Researcher: The target is UPF0102 protein DBY24_06620, from Bacteroidales.

Target sequence: MAKHNLLGVRGEEAAARFLMFRDYSILEQNWRVGHLEVDIIAQKRGLLIFVEVKTLADTNVILPEEHVDEEKREHLIKAAEAYLKIKNLDQQVRFDIISVTGSEPPYEIRHIENAFEVPPTFVGR

Starting nanobody, numbered sequentially: QVQLQESGGGLVQAGGSLRLSCAASGSIASNDFMGWYRQAPGKQREFVAISVDDLLIYAGSVKGRFTISRDNAKNTVYLQMNSLEPEDTAVYYCNVKKGSGSYWGQGTQVTVSA

Structure prediction before any mutation:
């Protein structure tokens, strides 16, 4: 396995393990349908959580790591709608960001719950 | 069922060090989660550190100052806390997740004076 792929896999695995420790159930990792993808889909107390994992190898990178751009937000919303439709689910959803800092253990994790609002049209659908 | 006993808390001046220990009453495998949370007065309980297999995960506020380690033969997890600051004042809780079970210690008070 190439070093780059292993580091990315370990970052997303660290995020998944962190969520398990925080009492989330992991439903999917690297879920894909067509061109839609979600890093982690989790569940806690009946709430479906769609998680974007950001892996940062250098703590000196100056980016708004607490935000997703509009294109990624739209991508995640569409992925959530597809997941609900495919699984025939009618649950409340939440969109989170997990930032994983470090190219190898130990990792630093920041978890931003409810990173952006669910659009009114999403719930109506 | 797992019973957890924390020890090592106390009062320390800023810049000082403390080592917390948490001994589990049952066998803990390397793929079981062992970790630490803390709760300051008037705040929600927050994640501090996790050890599972070869993964070590820290909250940003403690990375570089705190070190989690475990001794699987003794079913014990440790938290070495260096360069303590008044903001580290909290009750520290040990947590173990084994299978579907989640087990908590009673907590140990850490107080860091200026």
């Amino acid at each position: 396995m190439a070093k780059h792929n292993l580091l990315g896999v370990r970052g997303e695995e660290a995020a998944a393990r962190f969520l398990m420790f925080r009492d989330y159930s992991i439903l999917e990792q690297n879920w894909r349908v067509g061109h839609l993808e979600v890093d982690i889909i989790a569940q806690k107390r009946g709430l479906l959580i769609f998680v974007e994992v950001k892996t940062l190898a250098d703590t000196n990178v100056i980016l708004p790591e607490e935000h997703v751009d509009e294109e990624k937000r739209e991508h995640l919303i569409k992925a959530a709608e597809a997941y609900l439709k495919i699984k025939n689910l009618d649950q409340q959803v939440r969109f989170d960001i997990i930032s994983v800092t470090g190219s190898e253990p130990p990792y630093e994790i920041r978890h931003i719950e409810n990173a952006f609002e669910v659009p009114p049209t999403f719930v109506g659908r | 069922q797992v019973q957890l006993q924390e020890s090592g808390g106390g009062l320390v001046q800023a810049g000082g060090s403390l080592r917390l220990s948490c001994a589990a009453s049952g066998s803990i495998a390397s793929n079981d989660f062992m970790g630490w949370y803390r709760q300051a007065p008037g705040k929600q309980r927050e994640f501090v550190a996790i050890s599972v297999d070869d993964l070590l995960i820290y909250a940003g506020s403690v990375k570089g100052r705190f070190t989690i380690s475990r001794d699987n033969a003794k079913n014990t997890v440790y938290l070495q806390m260096n360069s303590l600051e008044p903001e580290d004042t909290a009750v520290y809780y040990c947590n173990v997740k084994k299978g579907s079970g989640s087990y908590w210690g009673q907590g140990t008070q850490v107080t860091v004076s200026a």

Modeller: All structures and binding outcomes here are predictions, with no affinity measurements behind them.

Researcher: What happens with G35M in the nanobody's CDR1 and I57M in CDR2?

Modeller: The pair is predicted to be very harmful. Gly35 originally grazes the target's Phe21, while Ile57 rests against its Ala14 and Ile109. The variant has no reliable pose. Methionine could crowd the first site or fit the second poorly, but the effects can't be separated.

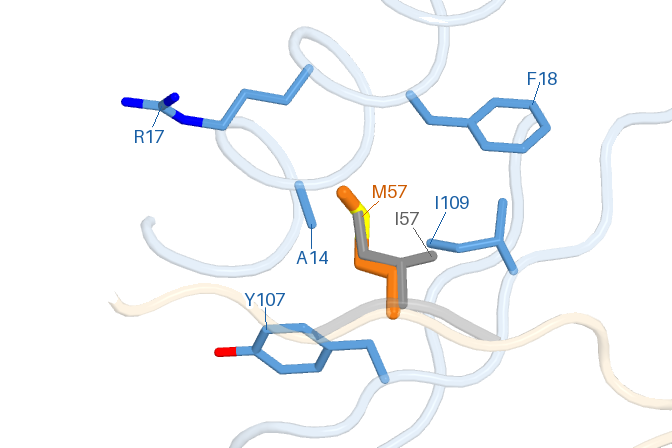
I57M near target Ala14, Phe18 and Ile109, with the old side chain gray, the new one orange and target residues blue. Each close-up shows one of several predicted models, with close polar atoms joined by dashes; a bond that most other predictions lack is treated as absent in the text.

Researcher: And G101T, in CDR3?

Modeller: It is predicted to be harmless, with no gain. Neither residue makes steady target contact, which may explain the tolerance, although the binder's Phe47 loses its contact with target Phe21. The starting sequence remains the working design.

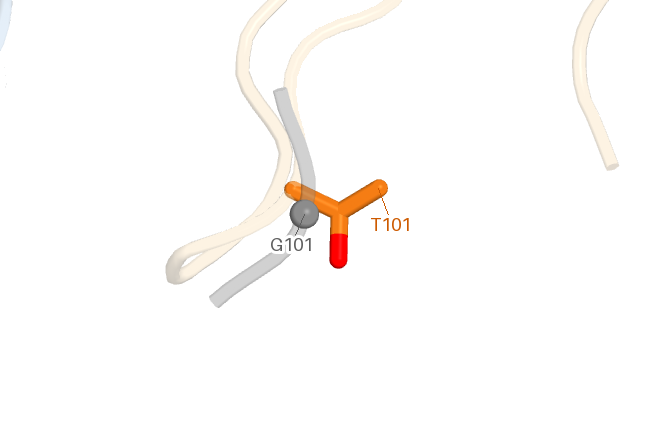
G101T, with no target residue close enough to draw.

Researcher: How does L56Y fare in CDR2?

Modeller: The prediction is that it's harmful. Leu56 lies against target Pro106, and its backbone hydrogen-bonds to that of target Tyr107. Tyrosine yields no dependable pose; perhaps its ring disturbs this pairing with the target's strand.

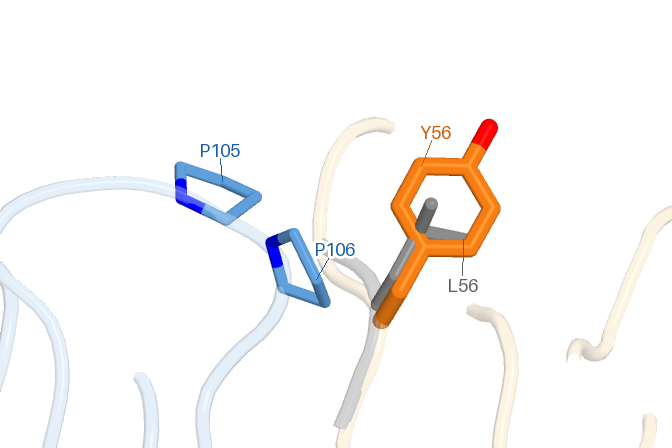
L56Y beside target Pro105 and Pro106.

Researcher: What about D54E in CDR2 with S102N in CDR3?

Modeller: Together they are predicted to be severely harmful, and the binder's placement becomes uncertain. Asp54 only brushes target Pro105, and Ser102 only brushes target Asp23, so the contacts don't explain this loss.

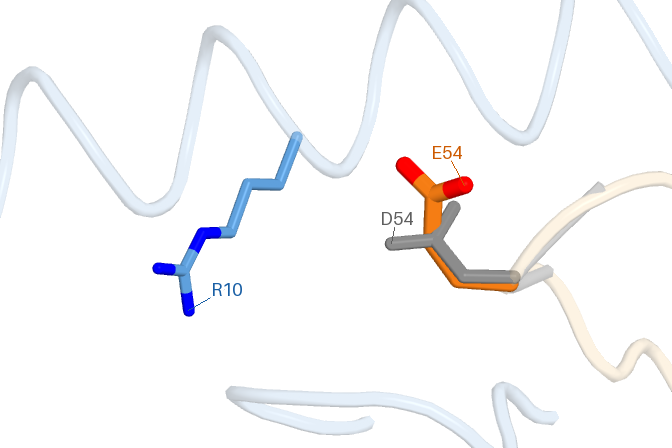
D54E near target Arg10.

Researcher: Suppose CDR2 takes L55W.

Modeller: That is predicted to be harmful. Leu55 nestles against the target's helical Arg17 and strand residue Tyr107. Tryptophan may be too bulky for that space, though no convincing pose emerges to show it.

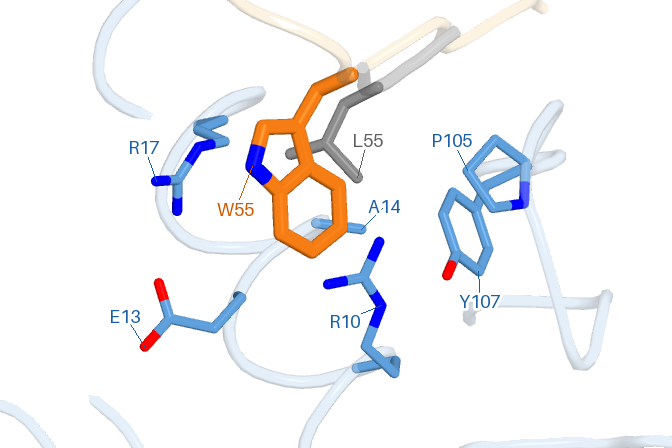
L55W among target residues including Ala14, Arg17 and Tyr107.

Researcher: What does L56D do?

Modeller: It too is predicted to be harmful, leaving the pose unresolved. Aspartate may be too short to replace leucine's contact with target Pro106, and it generally suits strand-like backbones poorly.

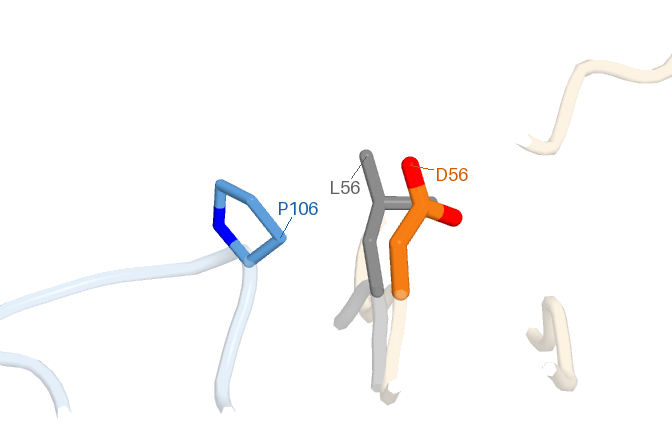
L56D beside target Pro106.

Researcher: And L55F together with S102D?

Modeller: This combination is predicted to be harmful, without a trustworthy pose. A ring again replaces the leucine lying against target Arg17 and Tyr107, while the new aspartate might repel target Asp23. Either could be responsible.

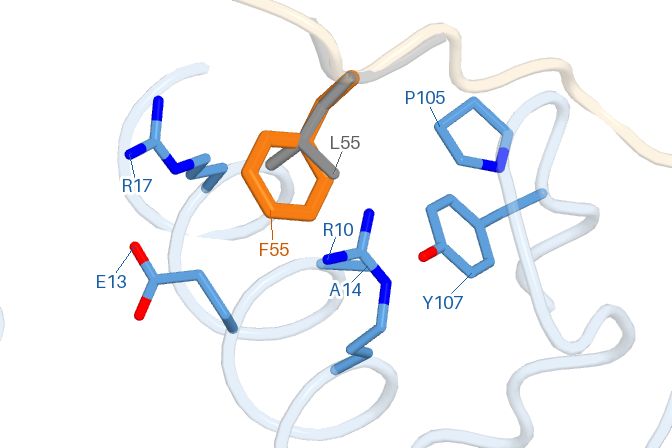
L55F with target Ala14, Arg17 and Tyr107 among its neighbours.

Researcher: What about D54E alone?

Modeller: Alone, it is predicted to be harmless but no improvement. Glutamate keeps the charge and skims target Pro105 just as aspartate does. The earlier pair's loss therefore seems to come from S102N or the combination.

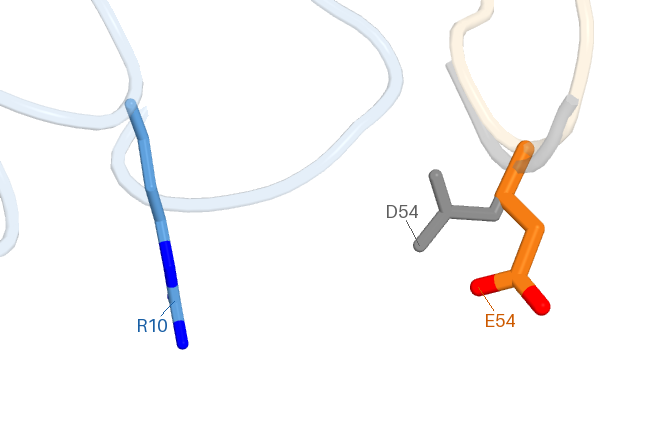
The single change D54E near target Arg10.

Researcher: How about I50W, in CDR2?

Modeller: Tryptophan here is predicted to be harmful. Ile50 sits against Phe18 and Phe21 on the target's helix. The variant can't be placed reliably, which suggests that this hydrophobic patch lacks room for a double ring.

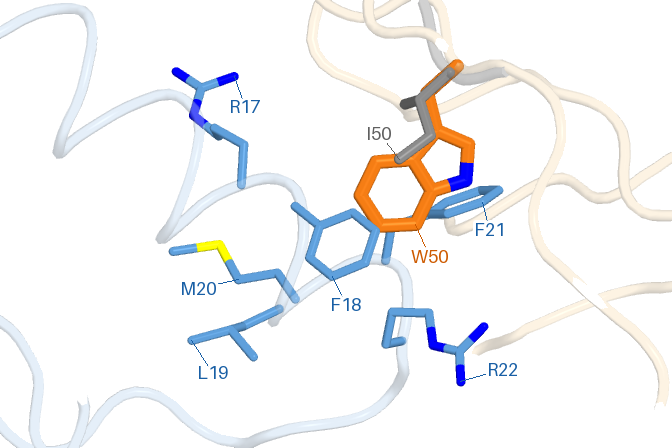
I50W overlaid on the earlier design's pose, near target Phe18 and Phe21.

Researcher: And D53G, in the same loop?

Modeller: The change is predicted to be harmless, leaving things about level. Glycine gives up Asp53's salt bridge to target Arg17, and binder Phe47 loses contact with target Phe21. The bridge appears dispensable, perhaps because water competes for those charges.

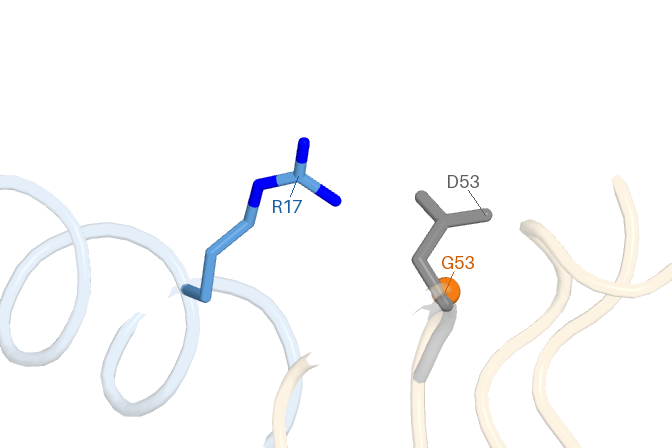
D53G beside target Arg17.

Researcher: What comes of F33D in CDR1?

Modeller: It is predicted to be highly harmful, and no clear pose survives. Phe33 covers Arg17, Met20 and Phe21 on the target's helix. Aspartate could in principle pair with the arginine, but probably can't replace that broad nonpolar contact.

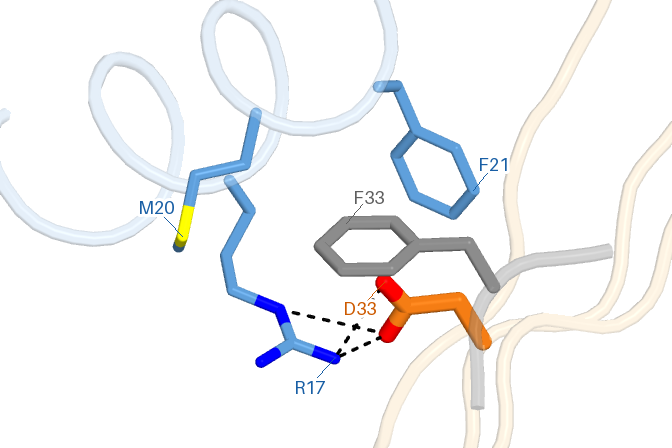
F33D facing target Arg17, Met20 and Phe21.

Researcher: What if the binder carries I50K?

Modeller: Lysine is predicted to be very harmful, with no settled pose. It would put a charge against target Phe18 and Phe21. Taken with the tryptophan result, this suggests the site wants a modestly sized hydrophobic residue.

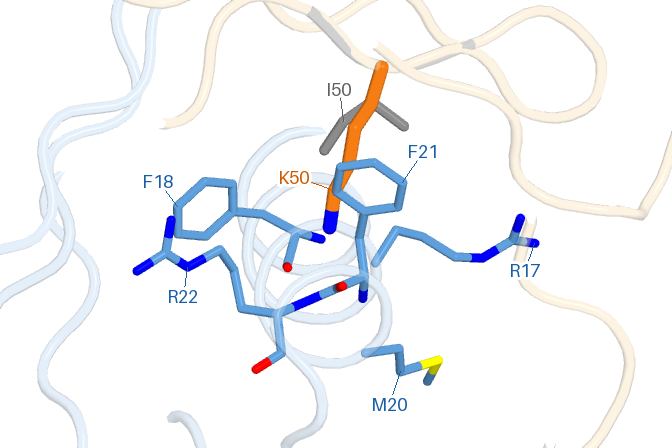
I50K superimposed on the earlier design's pose, near target Phe18 and Phe21.

Researcher: And V52Y, in CDR2?

Modeller: This one is predicted to be harmless, with little net difference. Tyrosine keeps valine's packing against target Arg17 and adds a hydrogen bond to it, but binder Asp53 loses its salt bridge there. The two may cancel. The working design is still the starting sequence.

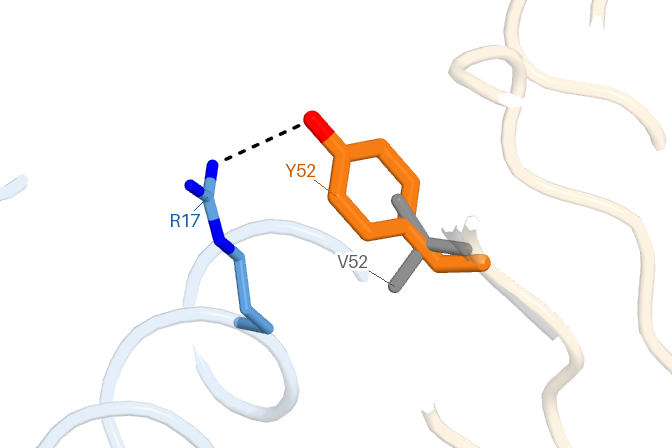
V52Y beside target Arg17.

Researcher: What does I57L do?

Modeller: It is predicted to be helpful. Isoleucine touches target Ala14 and Ile109, whereas leucine contacts Phe18, Tyr107 and Ile109. Branching farther from the backbone may let it fit better between the target's helix and strand. I57L enters the working design.

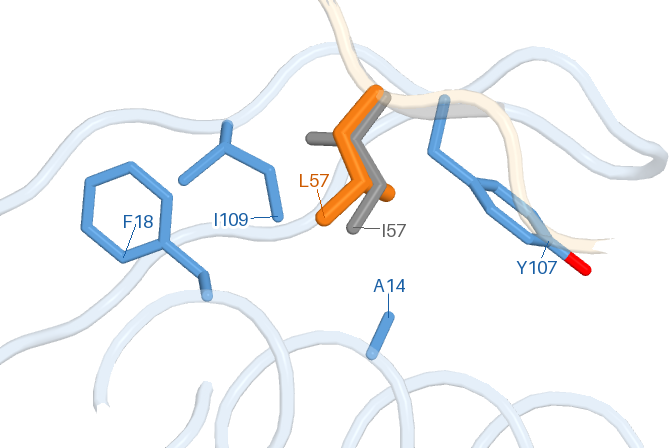
I57L among target Ala14, Phe18, Tyr107 and Ile109.

Researcher: On that background, what about V52E with K97R in CDR3?

Modeller: These are predicted to be strongly harmful together. Val52 rests on target Arg17, while Lys97 lies against target Phe21 and forms a salt bridge with its Asp23. Both new charges look complementary, yet no credible pose results, and neither change can be singled out.

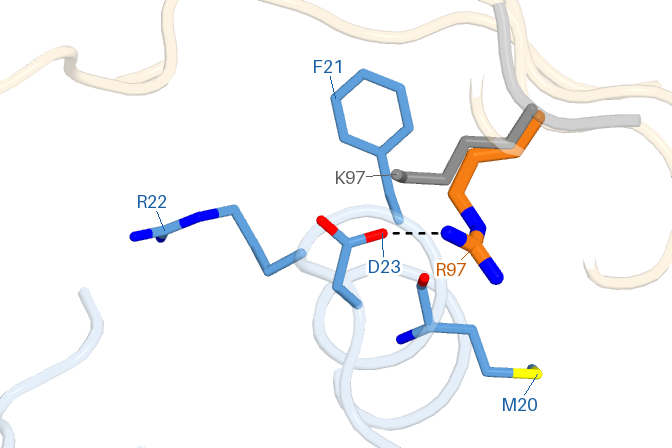
K97R near target Phe21 and Asp23.

Researcher: And D53G with L57V?

Modeller: The variant is predicted to be very harmful, and its pose is doubtful. Glycine removes the bridge to target Arg17, while valine may not reach target Phe18 and Tyr107 as leucine does. D53G alone was tolerated, making valine the likelier cause, though that was with Ile57 present.

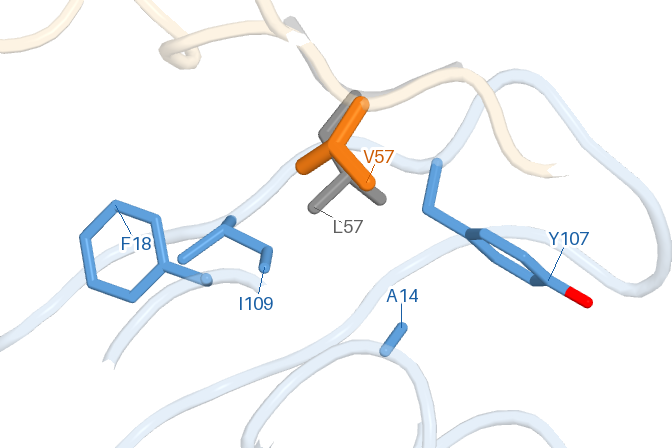
L57V near target Phe18, Tyr107 and Ile109.

Researcher: How do F33K and CDR2's Y58E fare?

Modeller: They are predicted to be severely harmful, with no stable placement. Phe33's ring no longer covers the target's helix. Also gone is Tyr58, which touches target Pro106 and makes backbone hydrogen bonds with target Tyr107 and Ile109. Charge could be unwelcome at either site.

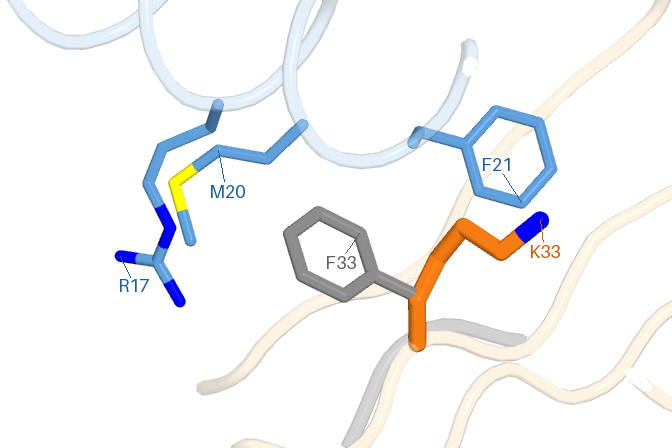
F33K laid onto the earlier design's pose, facing target Arg17, Met20 and Phe21.

Researcher: What about L56E with Y58I?

Modeller: The pair is predicted to be very helpful and joins the working design. Glu56 keeps the contact with target Pro106 and the backbone bond to Tyr107, and adds contact with Pro105. Ile58 retains tyrosine's Pro106 contact and both backbone bonds. Elsewhere, the binder's framework gains contacts: Phe47 reaches target Ile109, and Lys63 forms a salt bridge with target Glu108.

Isoleucine favors strands and may steady the pairing. Glutamate, longer than aspartate and slimmer than tyrosine, may lie better along the prolines. Neither change appears alone, so the credit is shared.

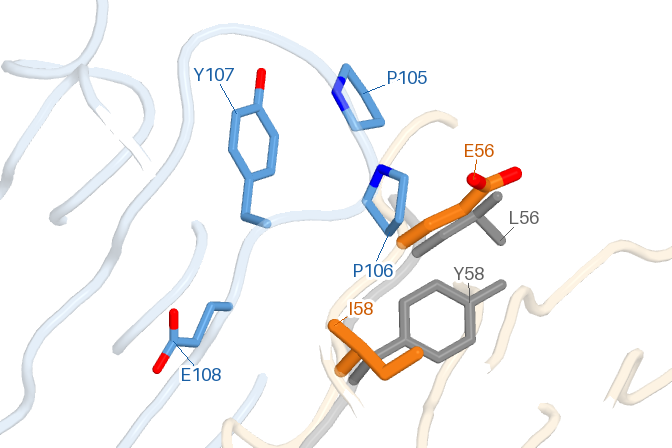
L56E and Y58I alongside target Pro105, Pro106, Tyr107 and Glu108.

Researcher: Which design comes out best overall?

Modeller: The one carrying L56E, L57 in place of isoleucine (I57L), and Y58I. It is predicted to be far better than the start, with moderate confidence in its interface.

Final sequence: QVQLQESGGGLVQAGGSLRLSCAASGSIASNDFMGWYRQAPGKQREFVAISVDDLELIAGSVKGRFTISRDNAKNTVYLQMNSLEPEDTAVYYCNVKKGSGSYWGQGTQVTVSA

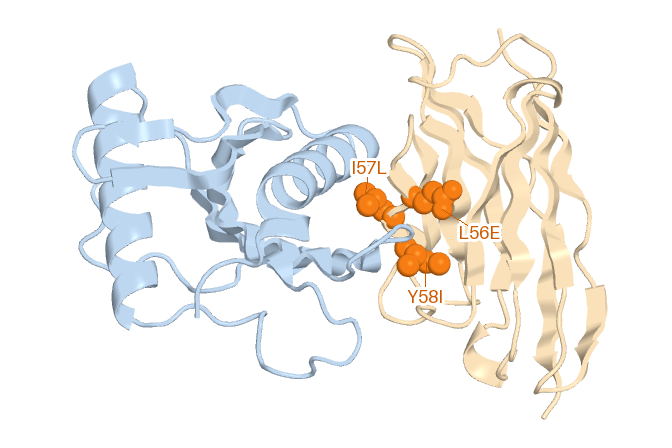
The final complex, with the target pale blue, the binder pale orange and side chains that differ from the start as orange spheres.

Researcher: So what does this target want from a binder?

Modeller: The predictions favor hydrophobic cover for its helix and backbone pairing with its strand. Target Phe21 is surrounded by the binder's Phe33, Tyr37, Phe47, Ile50, Asn95 and Lys97. Keep an aromatic residue at 33 and a compact hydrophobic one at 50, avoiding charge at both and tryptophan at 50.

Along the target's strand, binder positions 56 and 58 supply backbone hydrogen bonds, with glutamate and isoleucine the favored combination. Leucine suits 55 and 57, where the target's helix and strand meet. Avoid tryptophan at 55 and tyrosine or aspartate at 56.

The binder's Lys63 and Lys97 pair with target Glu108 and Asp23, though their individual worth is unknown. Positions 53, 54 and 101 tolerate the single changes tried, and an added hydrogen bond from 52 brings no net gain. Overall, the predictions favor close side-chain fit over extra bulk or charges that merely look complementary.